User: The target is poly(A) polymerase from Clostridia: MKLKKDANLPDFLRTVAQCKDDVYFKTTQGDVLNLKSELSKYIFLAAAASPMDSFLPLGYIECTGKEDEELLNEYICQM

The starting binder is a nanobody, numbered sequentially along its chain: QVQLVESGGGLAKPGGSLRLSCVATGTGFTIDVSGWYRQAPGKDRELVAEINSEGITNYADSVKGRFTISRDDAKNAVYLQMSDLKSEDTAVYYCNILISYYDSGRLRYQDYWGQGTRVTVSS

A model of the two together, with the target as the first chain:
């Protein structure tokens, strides 16, 4: 699942906190962050804000629960 | 490849203490965030405590004042000192670490989980 380019990241992370299972942010370069960790959210936001890092464009969201996918749907690119 | 070795779980009486340990094997990485999660039967896994490389901590409200997380960077270890244990603390406890390492001059992030250690608090 790809994040929308203009997604409100703080709102997205607050919605992730409501998910039942782990929600991972991964990149095609092999990065893995668990967004259920409060301290890892700061690393995610700092990396996403870096102009020298293609972190968000190379990344995607993985979660295992259908209920969690539905909660996150408004932040995800549609086909 | 990083592997986590967990220890220190077991049986305790209410009011007792246990100390959980988690050691990350390997070299060439920095532990950025480490912590403990727990899962009781029939419940979702929840964060218990976490600590970053600067010593900033985050605790679940249910354990504040009773549990203390610490880290030893020389040993790549994280510890959870559990005091004043309650029956509600009964769960499988999982160590979780977020590491960073350089690959071709770029910083990369990886997330690792331990296999879990059981803590049982009963009278």
């Amino acid at each position: 699942m790809k994040l929308k380019k203009d997604a409100n990241l703080p709102d997205f992370l607050r919605t992730v906190a409501q998910c039942k299972d782990d929600v991972y942010f991964k990149t095609t370069q092999g990065d893995v962050l668990n967004l259920k960790s409060e301290l890892s959210k700061y690393i995610f936001l700092a990396a996403a804000a870096s102009p020298m890092d293609s972190f968000l464009p190379l990344g995607y969201i993985e979660c295992t629960g259908k209920e969690d996918e539905e909660l996150l749907n408004e932040y995800i690119c549609q086909m | 490849q990083v592997q986590l070795v967990e220890s220190g779980g077991g049986l305790a009486k209410p009011g007792g203490s246990l100390r959980l340990s988690c050691v990350a094997t390997g070299t060439g990485f920095t532990i950025d965030v480490s912590g403990w999660y727990r899962q009781a039967p029939g419940k979702d896994r929840e964060l218990v405590a976490e600590i970053n490389s600067e010593g900033i901590t985050n605790y679940a409200d249910s354990v504040k004042g009773r549990f203390t997380i610490s880290r030893d960077d020389a040993k790549n270890a994280v510890y959870l000192q559990m005091s004043d244990l309650k029956s509600e603390d009964t769960a499988v406890y999982y160590c979780n670490i977020l590491i960073s390492y350089y690959d071709s001059g770029r910083l990369r992030y990886q997330d690792y989980w331990g296999q879990g250690t059981r803590v049982t608090v009963s009278s």

All structures and binding outcomes here are computed predictions, not measurements.

Binder D32 in CDR1 rests against target I43, and R108 in CDR3 hydrogen-bonds to target Q29. Is D32I+R108Q deleterious to binding?

Expert: Yes, it is predicted to be deleterious, so the starting design stays the baseline. The variant has no reliable placement on the target, leaving its contacts unknown. The shorter glutamine may not reach the target's Q29 loop, but either replacement could be responsible.

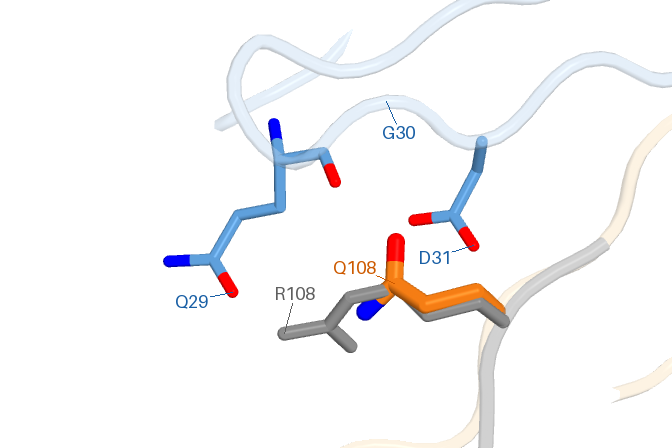
R108Q is overlaid on the baseline pose near target Q29, G30 and D31, with the old side chain gray, the new one orange and target residues blue. Dashes in these pictures mark polar contacts in a single prediction; a bond that most other predictions lack is treated as absent in the text.

User: Next to R108, binder Y109 makes backbone hydrogen bonds with target D31 and V32 and lies against target L33 and I43. Does R108Y+Y109L confer improved recognition?

Expert: No, predicted recognition worsens, and no dependable complex emerges. Losing either the arginine's hydrogen bonds or the ring at 109 could explain it.

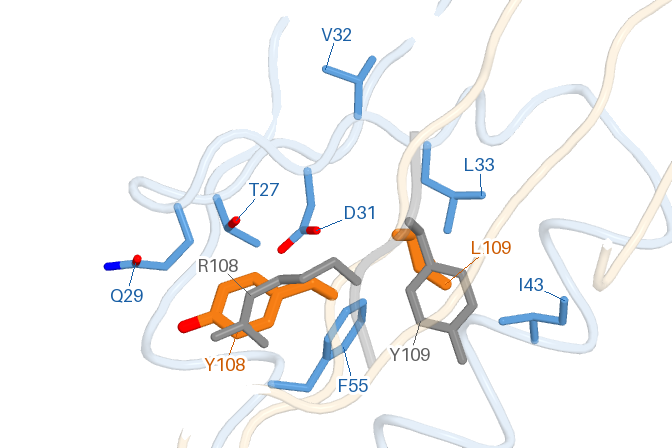
R108Y+Y109L is shown with target Q29, D31, V32, L33 and I43.

User: Binder L107 in CDR3 only grazes target D31. Does L107R+Y109F represent an improvement in binding?

Expert: Yes, a predicted improvement, and it becomes the baseline. F109 keeps the tyrosine's contacts and adds target F55, while R107 still only grazes target D31. Dropping the hydroxyl probably suits this hydrophobic patch, though arginine near an aspartate may also help.

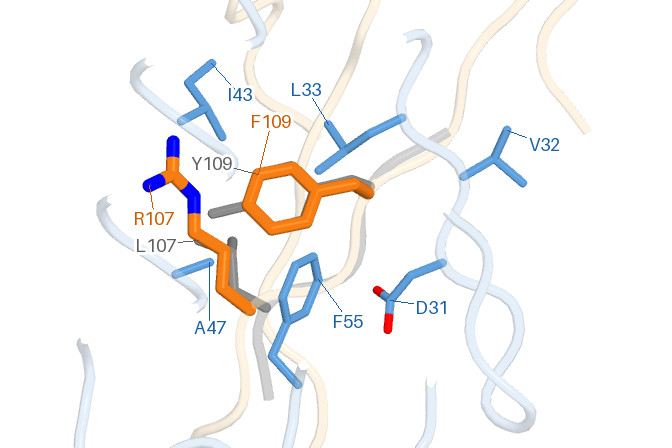
L107R+Y109F is shown with target D31, L33, I43 and F55.

User: Binder V33 in CDR1 sits against L39 on a target helix. Is V33P deleterious to binding?

Expert: Yes, it is computed to be deleterious, with no trustworthy pose. Proline removes a backbone NH and restricts the chain, which may distort CDR1.

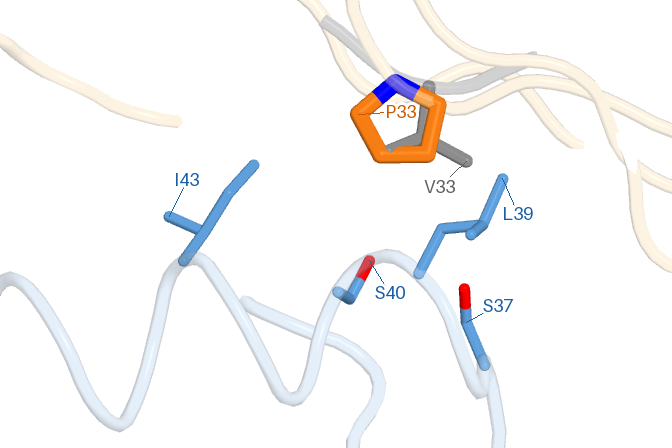
V33P is shown with target S37, L39, S40 and I43.

User: Binder N58 in CDR2 touches target E38, and D111 in CDR3 touches target V32. Does N58S+D111Y confer improved recognition?

Expert: No, modelled recognition worsens. Y111 adds contact with target L33 and hydrogen bonds to target S40 and the N34 backbone, and F109 reaches target A47. However, S58 only skims the target, and binder Q110 and W113 lose their hydrogen bonds to target G30 and Y24, respectively. The bulky tyrosine may gain its contacts by displacing its neighbors.

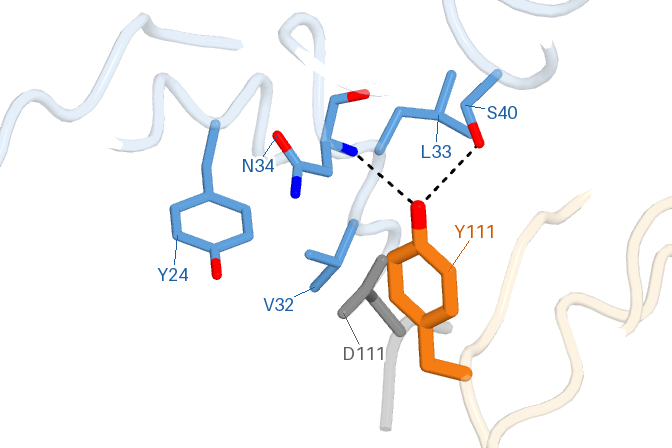
D111Y is shown with target Y24, V32, L33, N34 and S40.

User: In CDR3, L98 leans on target L33, and Q110 bonds to the target's G30 backbone. Does L98V+Q110H represent an improvement?

Expert: No, a predicted regression, without a well-defined complex. Valine may be too short to reach the target strand, or histidine may miss glutamine's hydrogen bond.

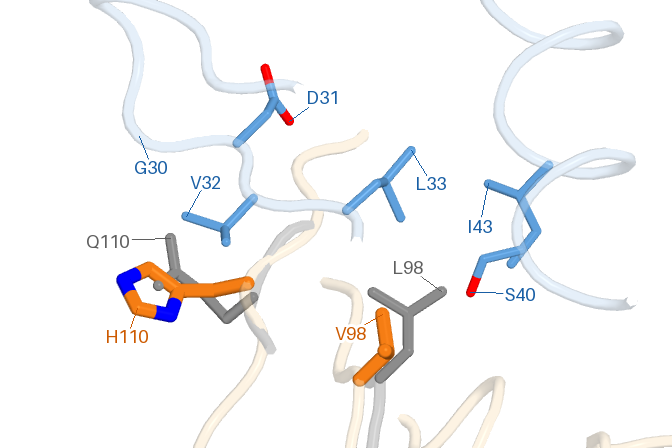
L98V+Q110H is shown with target G30, D31, V32 and L33.

User: Is L98F alone, at that same contact with target L33, deleterious?

Expert: Yes, it is predicted to be strongly deleterious, and the binder finds no convincing placement. A rigid ring is probably too bulky for the space beside the strand.

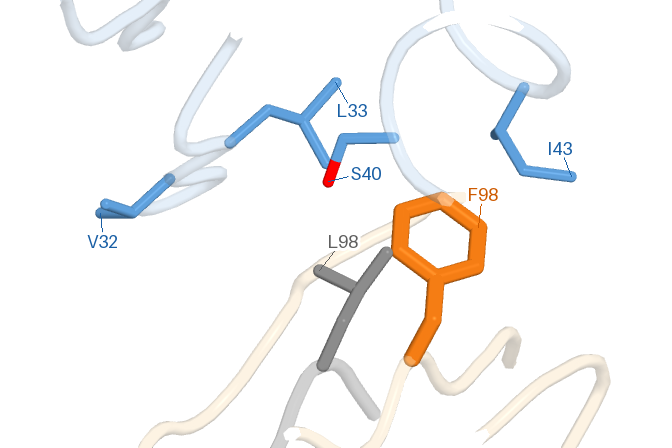
L98F is shown with target V32, L33, S40 and I43.

User: Binder E50 in CDR2 hydrogen-bonds to target S37 and the backbone of E38 and L39, while R108 bonds to target Q29. Does E50V+R108K confer improved recognition?

Expert: No, predicted recognition worsens sharply, with no reliable pose. The carboxylate appears to cap exposed NH groups at the start of a target helix, which valine cannot do. Lysine may add to the loss.

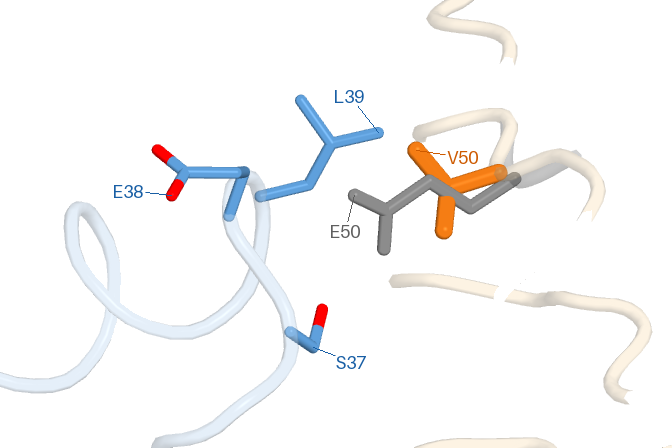
E50V is overlaid on the baseline pose near target S37, E38 and L39.

User: Binder F109 nestles among target L33, I43 and F55. Does F109N represent an improvement?

Expert: No, a large predicted regression, and the binding geometry is uncertain. A small polar amide presumably cannot cover this hydrophobic patch as the ring does.

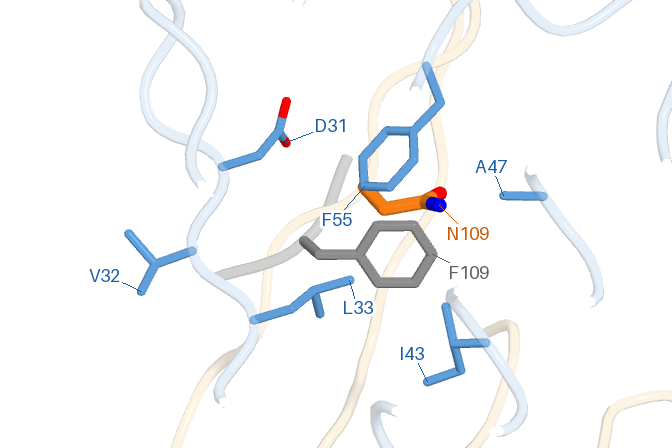
F109N is shown with target L33, I43, A47 and F55.

User: Is E50H, replacing only the glutamate that bonds to target S37, E38 and L39, deleterious?

Expert: Yes, severely so in the prediction, which yields no credible complex. This isolates position 50 and suggests that histidine cannot match the carboxylate's charge and geometry at the helix start.

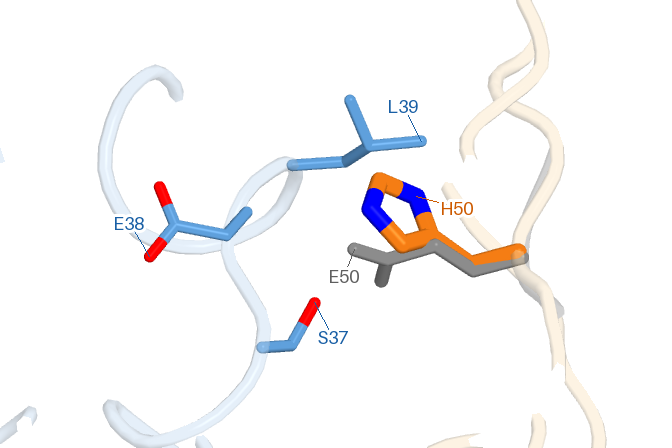
E50H is overlaid on the baseline pose near target S37, E38 and L39.

User: Binder D32 rests on target I43. Does D32S confer improved recognition?

Expert: No, computed recognition worsens. Serine hardly reaches target I43, and binder F109 loses contact with target F55. The shorter side chain may support this patch less well.

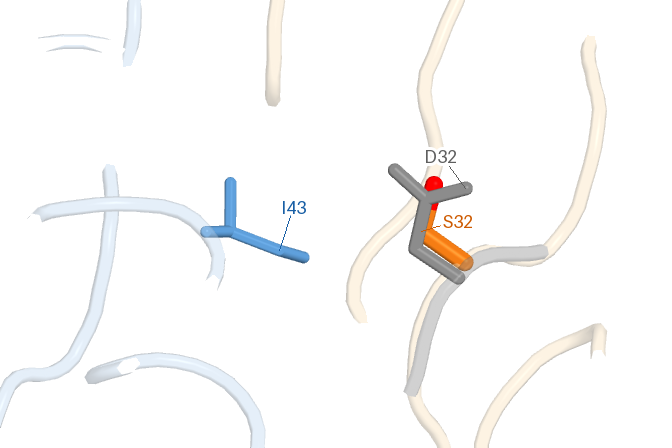
D32S is shown with target I43.

User: Does D32V, facing the same target I43, represent an improvement?

Expert: No, a predicted regression. Valine keeps that contact, yet binder F109 again loses target F55. Touching the isoleucine seems insufficient, and aspartate's charge or shape may help position the binder's loops.

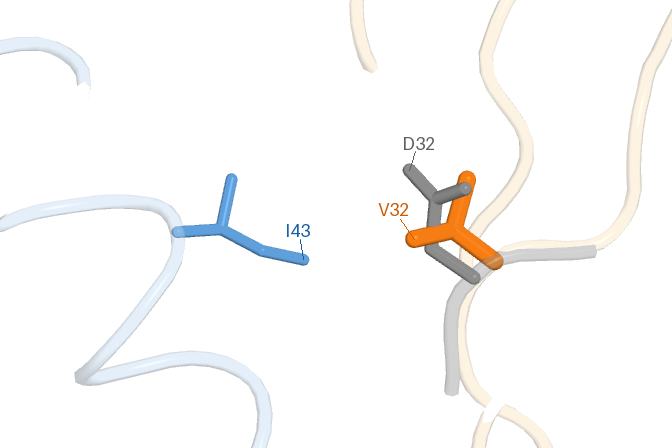
D32V is shown with target I43.

User: Binder L98 still leans on target L33. Is L98Q deleterious to binding?

Expert: No, it is predicted to be advantageous, and it joins the baseline. Q98 keeps that contact and hydrogen-bonds to the backbone of target V32 and N34, while F109 gains packing against target D31. Glutamine probably satisfies exposed polar groups on the strand, which leucine, valine and phenylalanine side chains cannot.

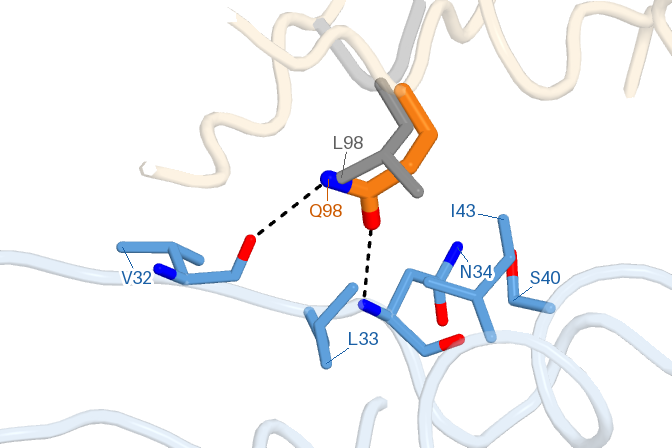
L98Q is shown with target V32, L33 and N34.

User: Binder N96 in CDR3 hydrogen-bonds to target N34. Does N96F confer improved recognition?

Expert: No, predicted recognition worsens greatly, with no dependable placement. Phenylalanine cannot make that bond and probably crowds a polar spot.

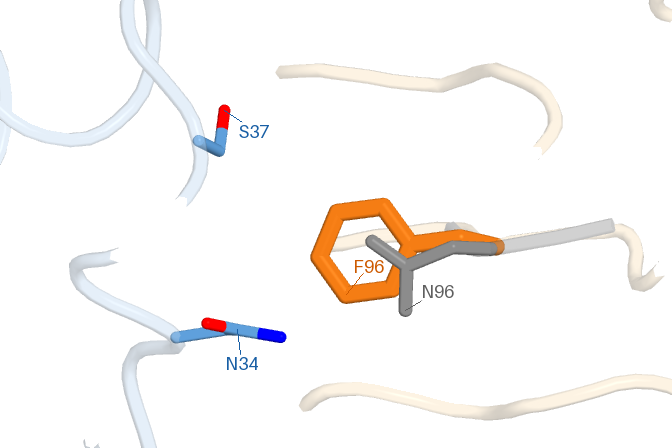
N96F is shown with target N34 and S37.

User: Does V33Y, at the binder's CDR1 contact with target L39, represent an improvement?

Expert: No, a large computed regression, leaving the pose unresolved. Tyrosine is likely too big here. Together with the proline result, this suggests a need for a compact residue with an ordinary backbone.

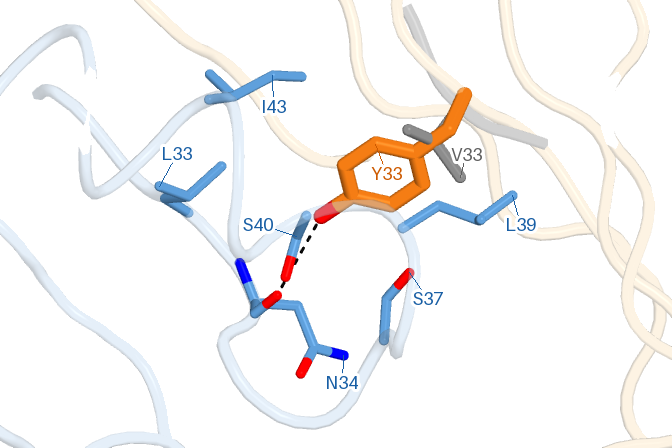
V33Y is shown with target L33, N34, L39 and I43.

User: Binder I56 in CDR2 only brushes target L39. Is I56L deleterious?

Expert: No, it is modelled as advantageous and enters the baseline. L56 now sits against target L39. Moving the branch point outward probably lets a side chain of the same size meet the target's leucine more fully.

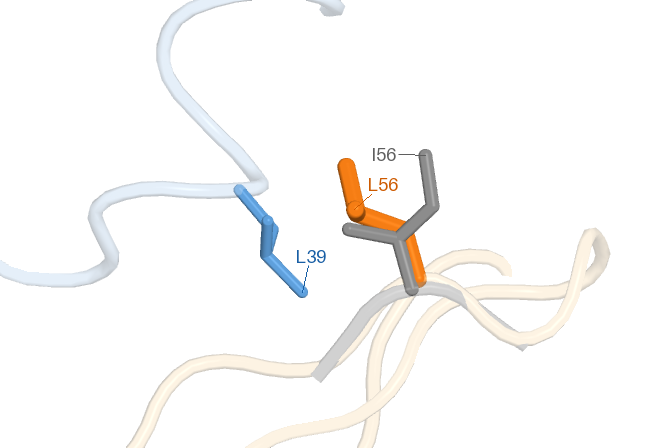
I56L is shown with target L39.

User: Binder D32 contacts target I43, and N52 in CDR2 lightly touches target L39. Does D32E+N52S confer improved recognition?

Expert: No, predicted recognition worsens greatly. Both positions keep similar contacts, but binder Y37 loses its hydrogen bond to target N34, and binder E50 and L56 lose packing against target S37 and L39, respectively. Either replacement may shift how the binder sits.

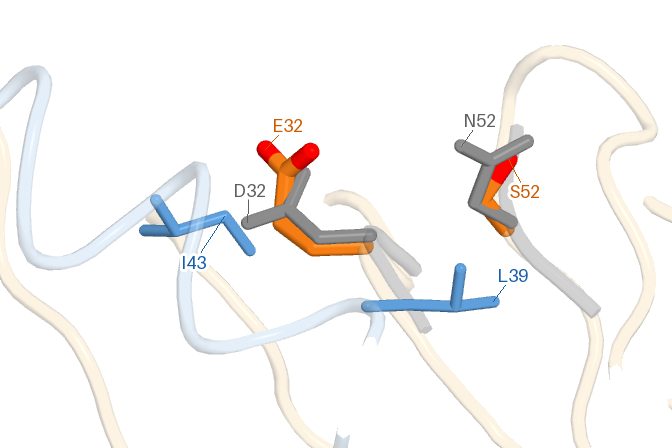
D32E+N52S is shown with target L39 and I43.

User: Binder T30 in CDR1 has no lasting target contact, and D111 touches target V32. Does T30N+D111N represent an improvement?

Expert: Yes, a predicted improvement, and both enter the baseline. N111 still touches target V32 and N30 gains no partner, so the contacts do not explain it. Removing a negative charge near an acidic target surface might help, but neither replacement is tested alone.

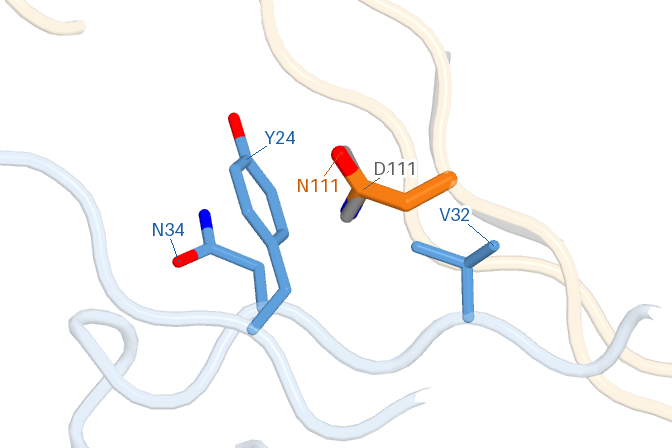
D111N is shown with target Y24, V32 and N34.

User: Binder L56 sits against target L39, and R106 in CDR3 skims target M52. Is L56V+R106L deleterious?

Expert: Yes, it is predicted to be strongly deleterious, with no reliable complex. Valine branches early like isoleucine and is shorter, so it may miss target L39. Losing the arginine's charge could also matter.

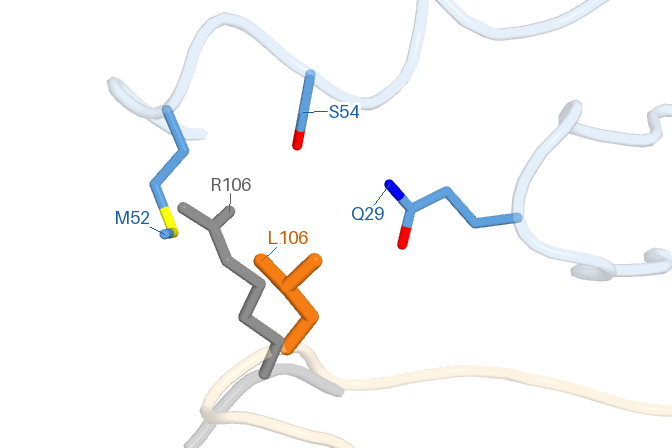
R106L is overlaid on the baseline pose near target Q29, M52 and S54.

User: Which design is best overall?

Expert: The one carrying T30N+I56L+L98Q+L107R+Y109F+D111N has a confidently modelled interface and is predicted to bind far better than the start: QVQLVESGGGLAKPGGSLRLSCVATGTGFNIDVSGWYRQAPGKDRELVAEINSEGLTNYADSVKGRFTISRDDAKNAVYLQMSDLKSEDTAVYYCNIQISYYDSGRRRFQNYWGQGTRVTVSS

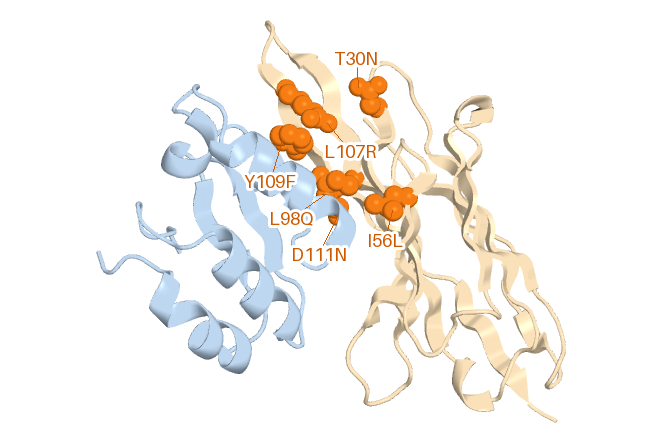
The final complex shows the target in pale blue and the binder in pale orange, with side chains that differ from the start as orange spheres.

User: What does this target want from a binder?

Expert: The predictions favor a CDR3 that pairs with the target strand at D31 and V32 and sets F109 into the hydrophobic patch of target L33, I43, A47 and F55. Alongside, they favor amides: Q98 for the strand's backbone and N96 for target N34. At the target helix start, they favor the E50 carboxylate, with compact V33 and L56 against target L39, and D32 farther along at target I43.

The best design also keeps hydrogen bonds from binder Y37, R108, Q110 and W113 to target N34, Q29, G30 and Y24, respectively, and a salt bridge from binder R45 to target D22.

The predictions disfavor aromatic rings at binder positions 33, 96 and 98, proline at 33, a small polar residue at 109, and the replacements tried at D32 and E50. They also caution against adding contacts at the cost of existing hydrogen bonds.